The target is methylated-DNA--[protein]-cysteine S-methyltransferase from Gammaproteobacteria.

Target sequence: MSREVVRQLRAYFTDPQWQFSLPVTPQGTPFQQRVWQFMCSIPVGETRRYGDVAQALNSAPRAVGGACRHNPVPLVVPCHRIVAANGLGGFNGCRDGAELAFKQWLLKHERA

Starting minibinder: YLEQVRRKHGEELARIFERMVRDYGLTPMEVMIKFPMAHALAMVFHYYGLSAREGYDFFRSMGKSEDDFLAFLFFYRRL

In silico complex, binder last:
Amino acid sequence: MSREVVRQLRAYFTDPQWQFSLPVTPQGTPFQQRVWQFMCSIPVGETRRYGDVAQALNSAPRAVGGACRHNPVPLVVPCHRIVAANGLGGFNGCRDGAELAFKQWLLKHERA
Amino acid sequence: YLEQVRRKHGEELARIFERMVRDYGLTPMEVMIKFPMAHALAMVFHYYGLSAREGYDFFRSMGKSEDDFLAFLFFYRRL
Repeated sequence: MSREVVRQLRAYFTDPQWQFSLPVTPQGTPFQQRVWQFMCSIPVGETRRYGDVAQALNSAPRAVGGACRHNPVPLVVPCHRIVAANGLGGFNGCRDGAELAFKQWLLKHERA
Repeated sequence: YLEQVRRKHGEELARIFERMVRDYGLTPMEVMIKFPMAHALAMVFHYYGLSAREGYDFFRSMGKSEDDFLAFLFFYRRL
């Protein structure tokens, strides 16, 4: 398992089109798991808006943002692919520039 | 905090951490802000049960700096 995880992490950072194929069943509330499952369905290089995800899950954007913040397995569960209507939003909803810069880097990497 | 790093991860890693605090003047919170990739990778390694040694090897193989690994180790240990 550990060699496969490392192999796919390396592949992701080398190949902008890499799609993770690792087992992931993070523990959380049923709602958190629904949001994380939705994230895993977003193709590499694409994004979805918090409001659209919330509507699909019969919820609210703030609740979706909370689930994004609680994601225990970033990159593999791609919380960076959910963005605000007016831009990236924060990494964790409203965080500062360093986290936003990383989110921008990931999205730019995936679109290369 | 430095003594914890020495005890768990060896003297070389403690020297790297001390350098980060000294040279950048950063608190643990400021390290998180500066190195979000290291934080994300620490979470992935923790989730899949990968060791800090495997993290060192990964960062080294990817050509990342010692500071990137130290930030990873800082976050990894706090999980």

All structures and outcomes here are computed predictions, with no laboratory measurement behind them.

Q: Binder Phe45 touches target Leu9, and binder Ser61 hydrogen-bonds to target Arg10. Is F45Y+S61I likely to hurt the interaction?

A: Yes, predicted binding weakens, so the starting design remains the baseline, the design to beat. Tyr45 still touches Leu9, but Ile61 meets Arg10 without a hydrogen bond. That loss may matter, though neither substitution is tested alone.

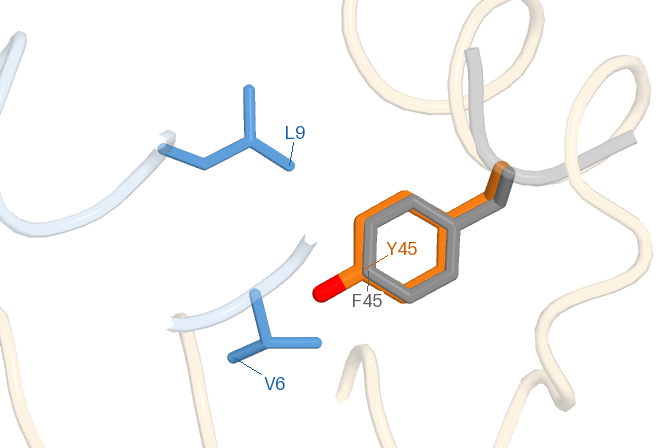
F45Y, with the old side chain gray, the new one orange, and target Val6 and Leu9 blue. These views use one predicted model apiece and draw its polar contacts as dashes; the text goes by what most predictions agree on, which may be fewer bonds.

Q: Binder Leu50, in a loop, rests against target Ser2 and Val5. Does L50F favor binding or disfavor it?

A: The prediction disfavors it. Phe50 also reaches target Val6, but binder Glu54 loses its hydrogen bond to Ser2, suggesting that the ring crowds this corner.

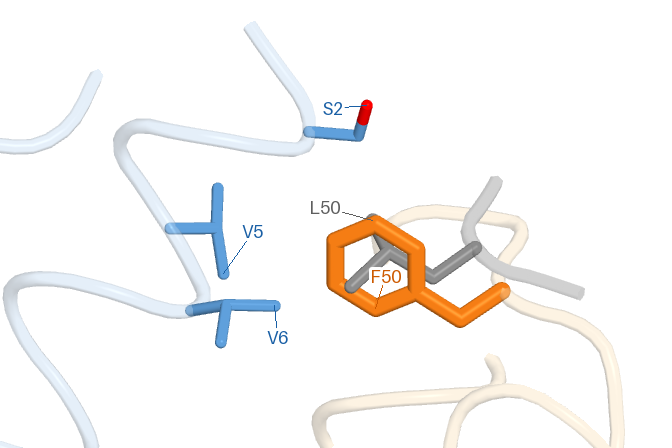
L50F beside target Ser2, Val5 and Val6.

Q: F45M replaces the binder ring touching target Leu9. Which binds more strongly, candidate or baseline?

A: They look equivalent in the prediction, and ties leave the baseline unchanged. Met45 keeps the contact, so a ring seems unnecessary.

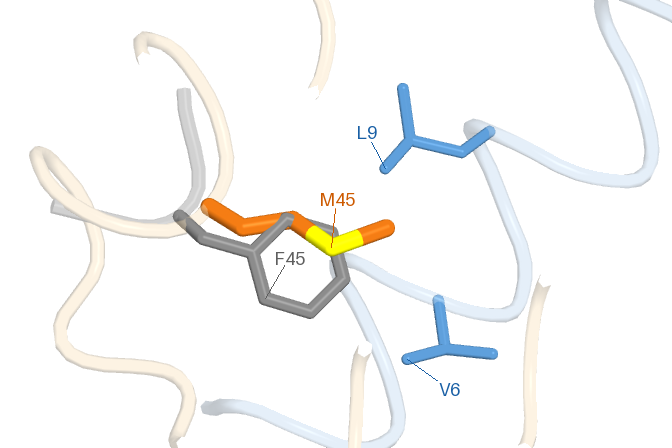
F45M beside target Val6 and Leu9.

Q: Binder Ser61, on helix 4, hydrogen-bonds to target Arg10. What is the outcome of S61Q?

A: No meaningful shift is predicted. Gln61 preserves the bond, which apparently tolerates a longer polar side chain.

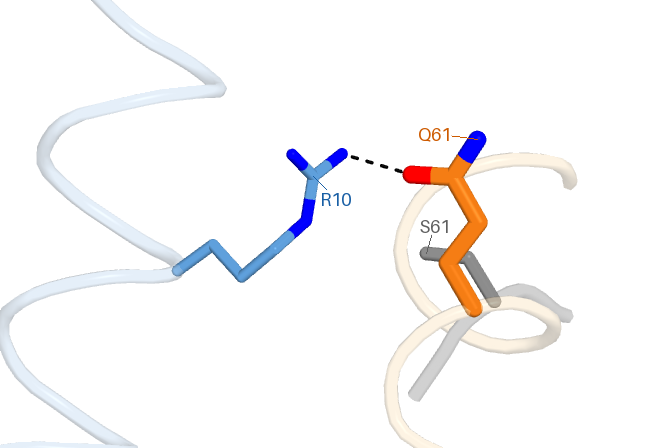
S61Q beside target Arg10.

Q: Binder Met43, on helix 3, lies against target Pro72 and Pro74. Is M43K likely to hurt?

A: No, predicted binding stays about the same. Lysine's long stem keeps both contacts, and a new hydrogen bond to the backbone of target Asn71 brings no evident benefit.

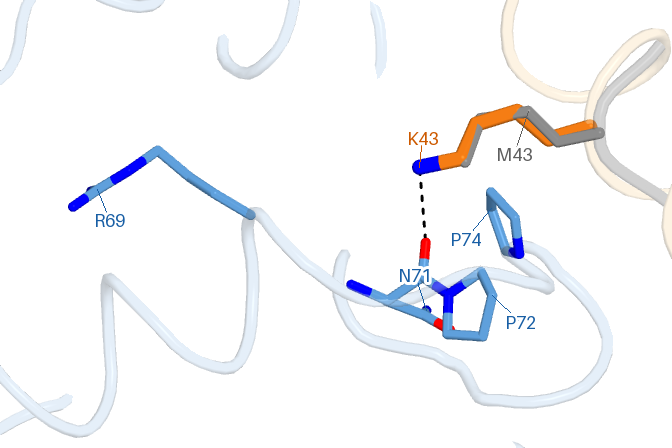
M43K among target Arg69, Asn71, Pro72 and Pro74.

Q: Does L50Y, replacing the binder leucine against target Ser2 and Val5, favor binding?

A: It is predicted to disfavor it. Tyr50 reaches target Val6 and hydrogen-bonds to the target backbone at Met1 and Ser2. Yet binder Glu54 again loses its bond to Ser2, consistent with crowding.

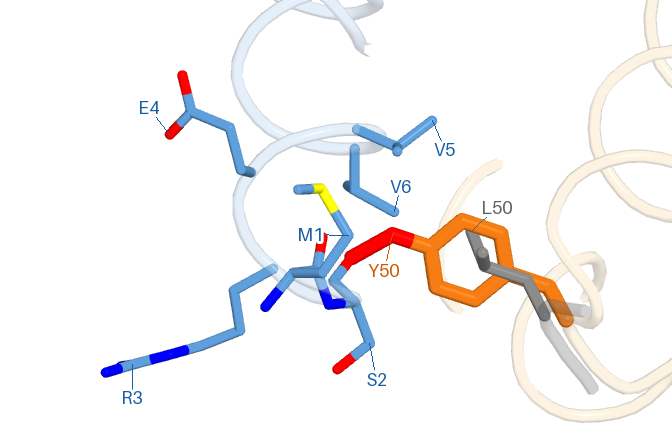
L50Y beside target Met1, Ser2, Val5 and Val6.

Q: Binder Glu30, on helix 3, has no lasting target contact. How does E30Q rank against the baseline?

A: They are predicted to be about level. Gln30 also stays off the target, so this charge seems unimportant.

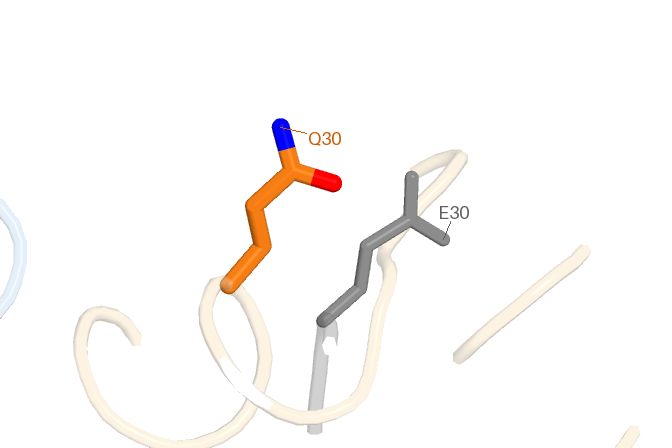
E30Q, with no target residue close enough to draw.

Q: Binder Ala40 touches target Pro74 and Phe102, while binder Phe58 covers target Val6, Leu9 and Arg10. What comes of A40K+F58L?

A: Predicted binding hardly moves. Lys40 adds a salt bridge to target Glu99, while the smaller Leu58 loses Val6. The effects could cancel, or both could be negligible.

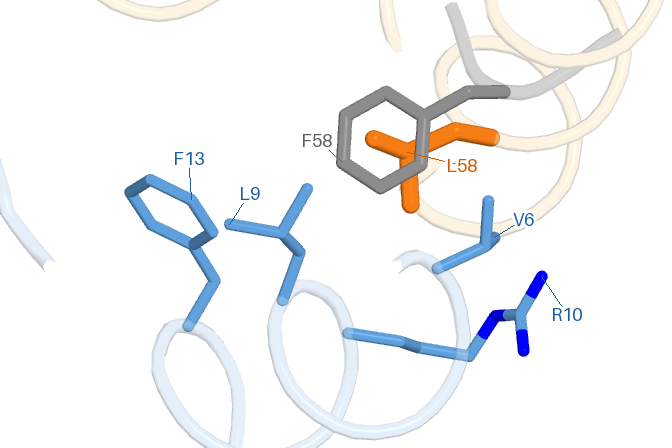
F58L among target Val6, Leu9, Arg10 and Phe13.

Q: Binder Phe58 meets target Val6, Leu9 and Arg10, while binder Leu70, on helix 5, has no stable target contact. Is F58Y+L70R likely to hurt?

A: No, it is predicted to help greatly, and becomes the baseline. Tyr58 keeps Leu9 and Arg10 but loses Val6, and Arg70 stays off the target. Binder Ile33 gains target Trp105, and the backbone of binder Ser61 hydrogen-bonds to Arg10. The binder may sit better, but neither substitution can be credited alone.

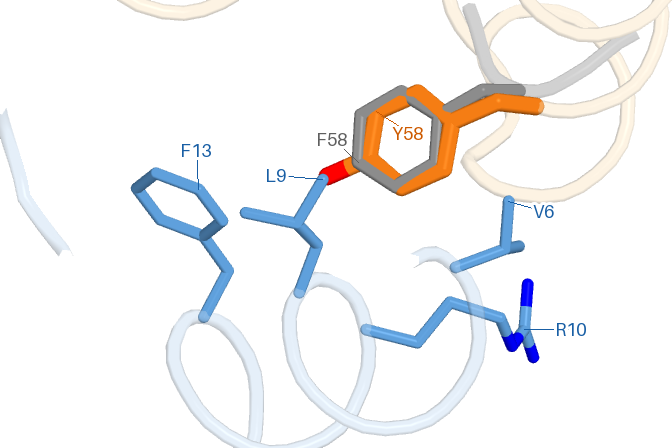
F58Y among target Val6, Leu9, Arg10 and Phe13.

Q: Binder Arg15, on helix 2, makes no regular target contact. Does R15N favor binding or disfavor it?

A: The prediction disfavors it. Asn15 makes none either, but contacts shift along helix 3, where binder Ile33 loses target Trp105. An indirect effect through the fold is possible.

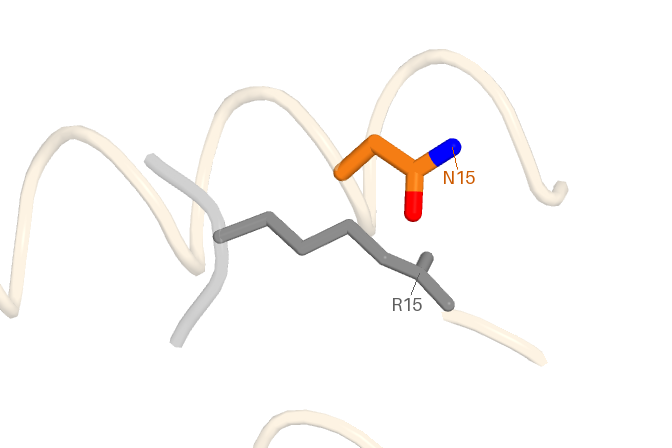
R15N, with the old binder overlaid on the new pose and no target residue nearby.

Q: Binder Glu54 hydrogen-bonds to target Ser2, and binder Tyr58 touches target Leu9 and Arg10. Which binds more strongly, E54Y+Y58W or the baseline?

A: The baseline, by a wide predicted margin. Both new rings reach target Val6, and Trp58 adds target Phe13, but the Ser2 hydrogen bond disappears. That loss, excess bulk or both could be responsible.

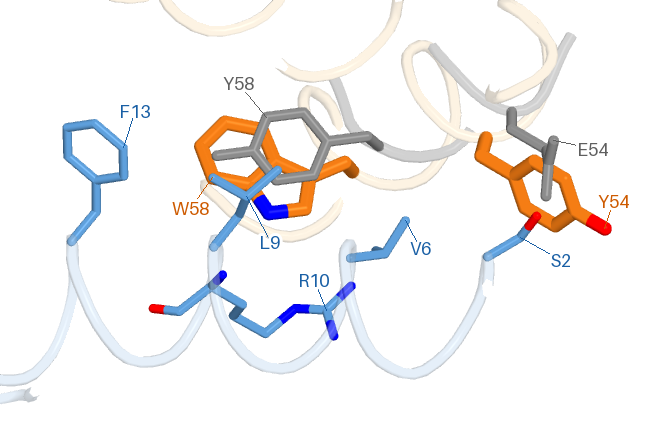
E54Y+Y58W among target Ser2, Val6, Leu9, Arg10 and Phe13.

Q: What is the outcome of L50V, which shortens the binder side chain against target Ser2 and Val5?

A: A predicted reduction in binding. Val50 keeps both contacts, but binder Val44 trades target Leu9 for Pro74. With larger and smaller replacements faring worse, leucine's shape seems to suit this spot.

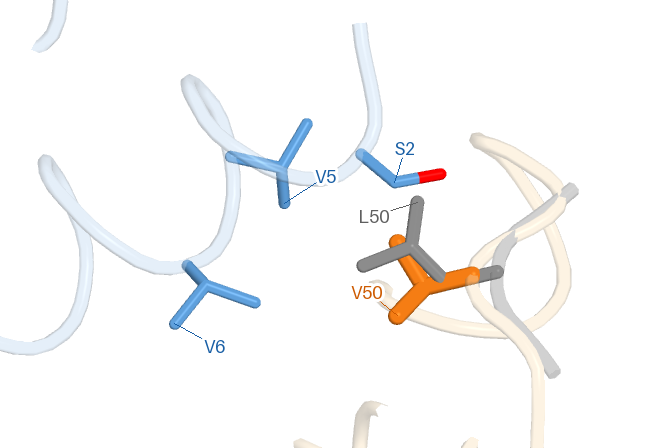
L50V beside target Ser2, Val5 and Val6.

Q: Binder Met37, on helix 3, nestles among target Phe13, Phe102 and Trp105. Is M37E likely to hurt?

A: Yes, predicted binding falls sharply. Glu37 retains only Phe13, probably because burying a charge among aromatic rings is costly.

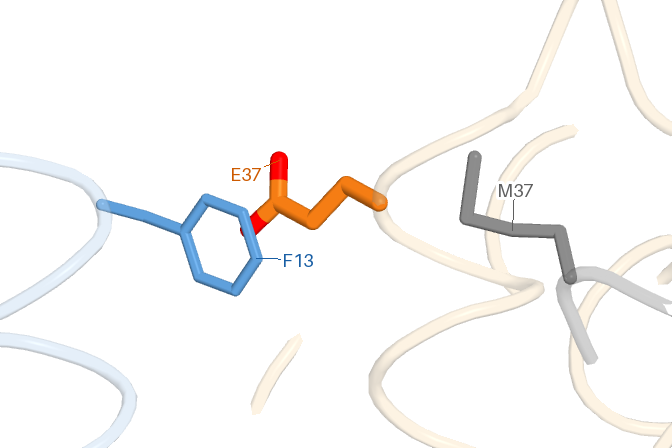
M37E beside target Phe13, with the old binder overlaid on the new pose.

Q: Binder Tyr1, at the chain's tip, has no persistent target contact. Does Y1M favor binding or disfavor it?

A: The prediction favors it, and this candidate becomes the baseline. The methionine also stays off the target, so contacts do not explain the gain.

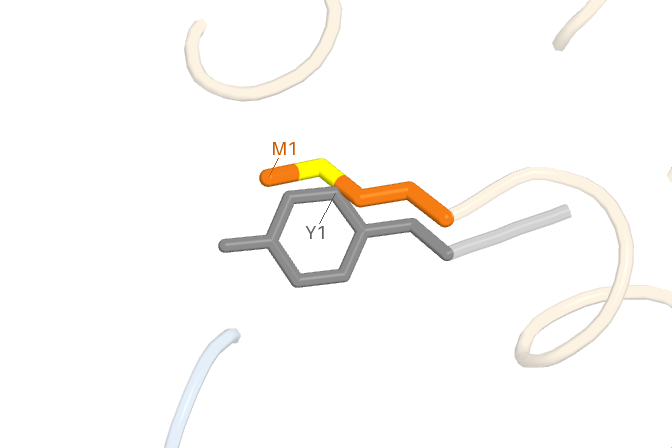
Y1M, with no target residue close enough to draw.

Q: Binder Ile33 touches target Ala101, Phe102 and Trp105, while binder Ala40 touches target Pro74, Leu75 and Phe102. How does I33Y+A40Y rank against the baseline?

A: The baseline is predicted to bind more strongly. Tyr40 adds target Leu106, but Tyr33 keeps only Ala101. Either ring may be too bulky.

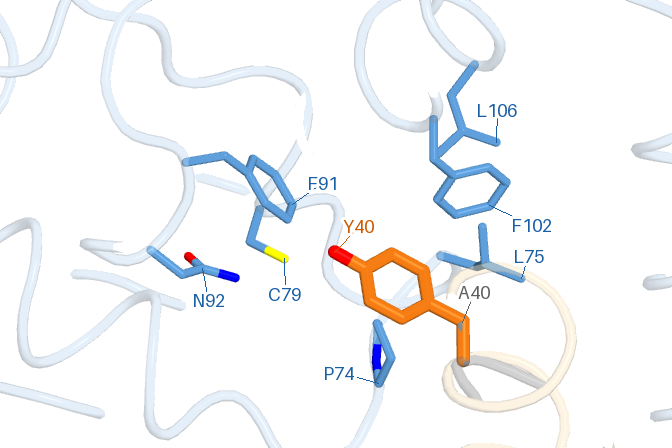
A40Y among target Pro74, Leu75, Phe102 and Leu106.

Q: Binder Tyr48 lies against target Val5 and Leu22 and hydrogen-bonds to the backbone of target Pro23. What comes of Y48E?

A: A large predicted reduction in binding. Glu48 keeps only Val5, and binder Glu54 loses its bond to target Ser2. Glutamate probably lacks the reach and nonpolar surface needed here.

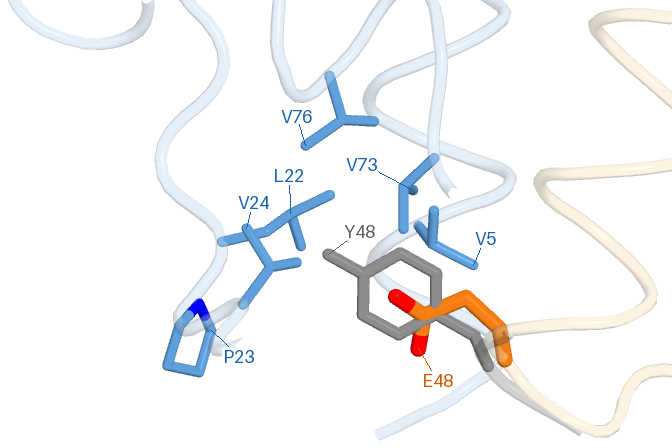
Y48E beside target Val5, Leu22 and Pro23.

Q: Binder Met62, on helix 4, leans on target Arg10. Is M62L likely to hurt?

A: No, binding is expected to stay much the same. Leu62 keeps that contact, so either nonpolar side chain seems adequate.

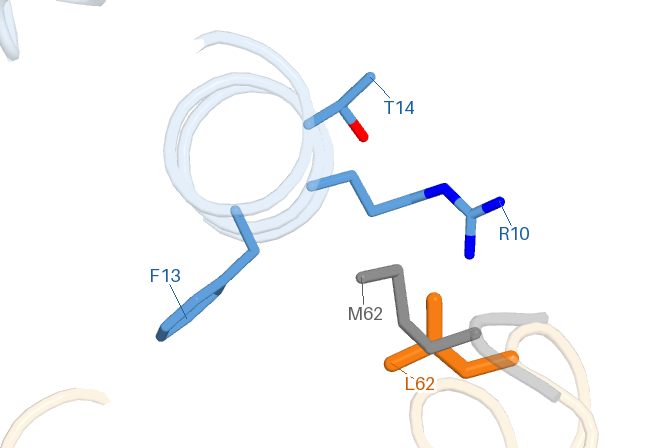
M62L beside target Arg10, Phe13 and Thr14.

Q: Binder Pro36, within helix 3, touches target Ala98 and Phe102. Does P36L favor binding or disfavor it?

A: The prediction favors it, and it is kept. Leu36 adds target Glu99, binder Met29 gains target Ala98 and Ala101, and binder Leu41 gains target Leu75. Leucine may fill more space while allowing a more regular helix than proline does.

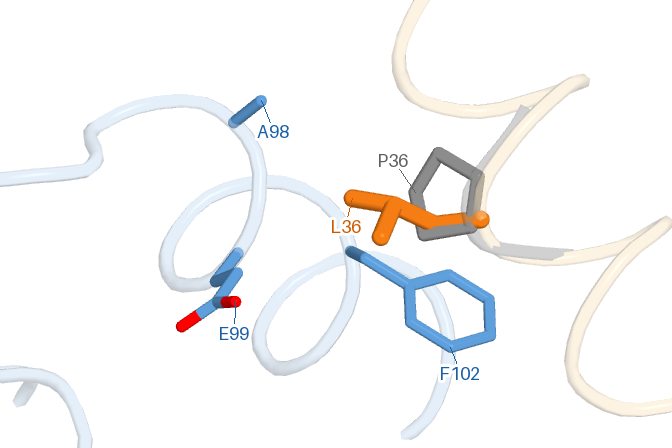
P36L beside target Ala98, Glu99 and Phe102.

The best design, predicted to bind far better than the start, carries Y1M+P36L+F58Y+L70R: MLEQVRRKHGEELARIFERMVRDYGLTPMEVMIKFLMAHALAMVFHYYGLSAREGYDYFRSMGKSEDDFRAFLFFYRRL

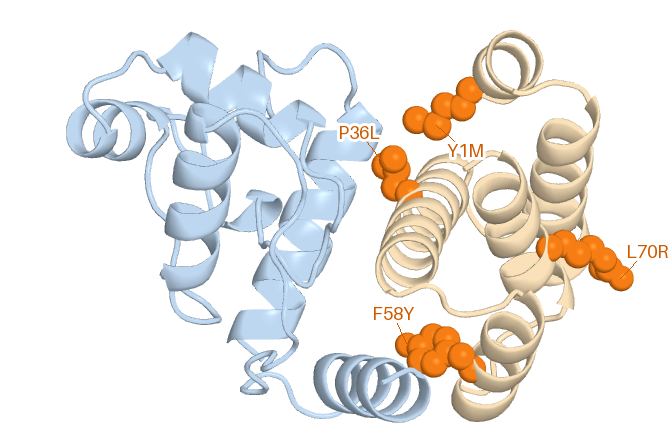
The final complex, with the target pale blue, the binder pale orange and the substituted side chains as orange spheres.

The predictions favor a largely nonpolar face on binder helix 3, covering target Leu9, Phe13, Pro74, Phe102 and Trp105. On the binder, they prefer leucine over proline at 36, methionine at 37 among the target's aromatic rings, tyrosine at 48 for both packing and a hydrogen bond, and leucine at loop position 50. On helix 4, they appear to favor polar residues at 54 and 61 that hydrogen-bond to target Ser2 and Arg10. Binder Tyr58 and Arg70 are supported only as a pair, and binder Met1 helps for unexplained reasons.

Binder positions 30, 43, 45 and 62 tolerate the single substitutions tried. The predictions argue against glutamate at 37 or 48, rings or valine at 50, asparagine at 15, and larger rings introduced together at 33 and 40 or at 54 and 58. Extra contacts alone do not ensure better predicted binding, especially when existing ones are lost.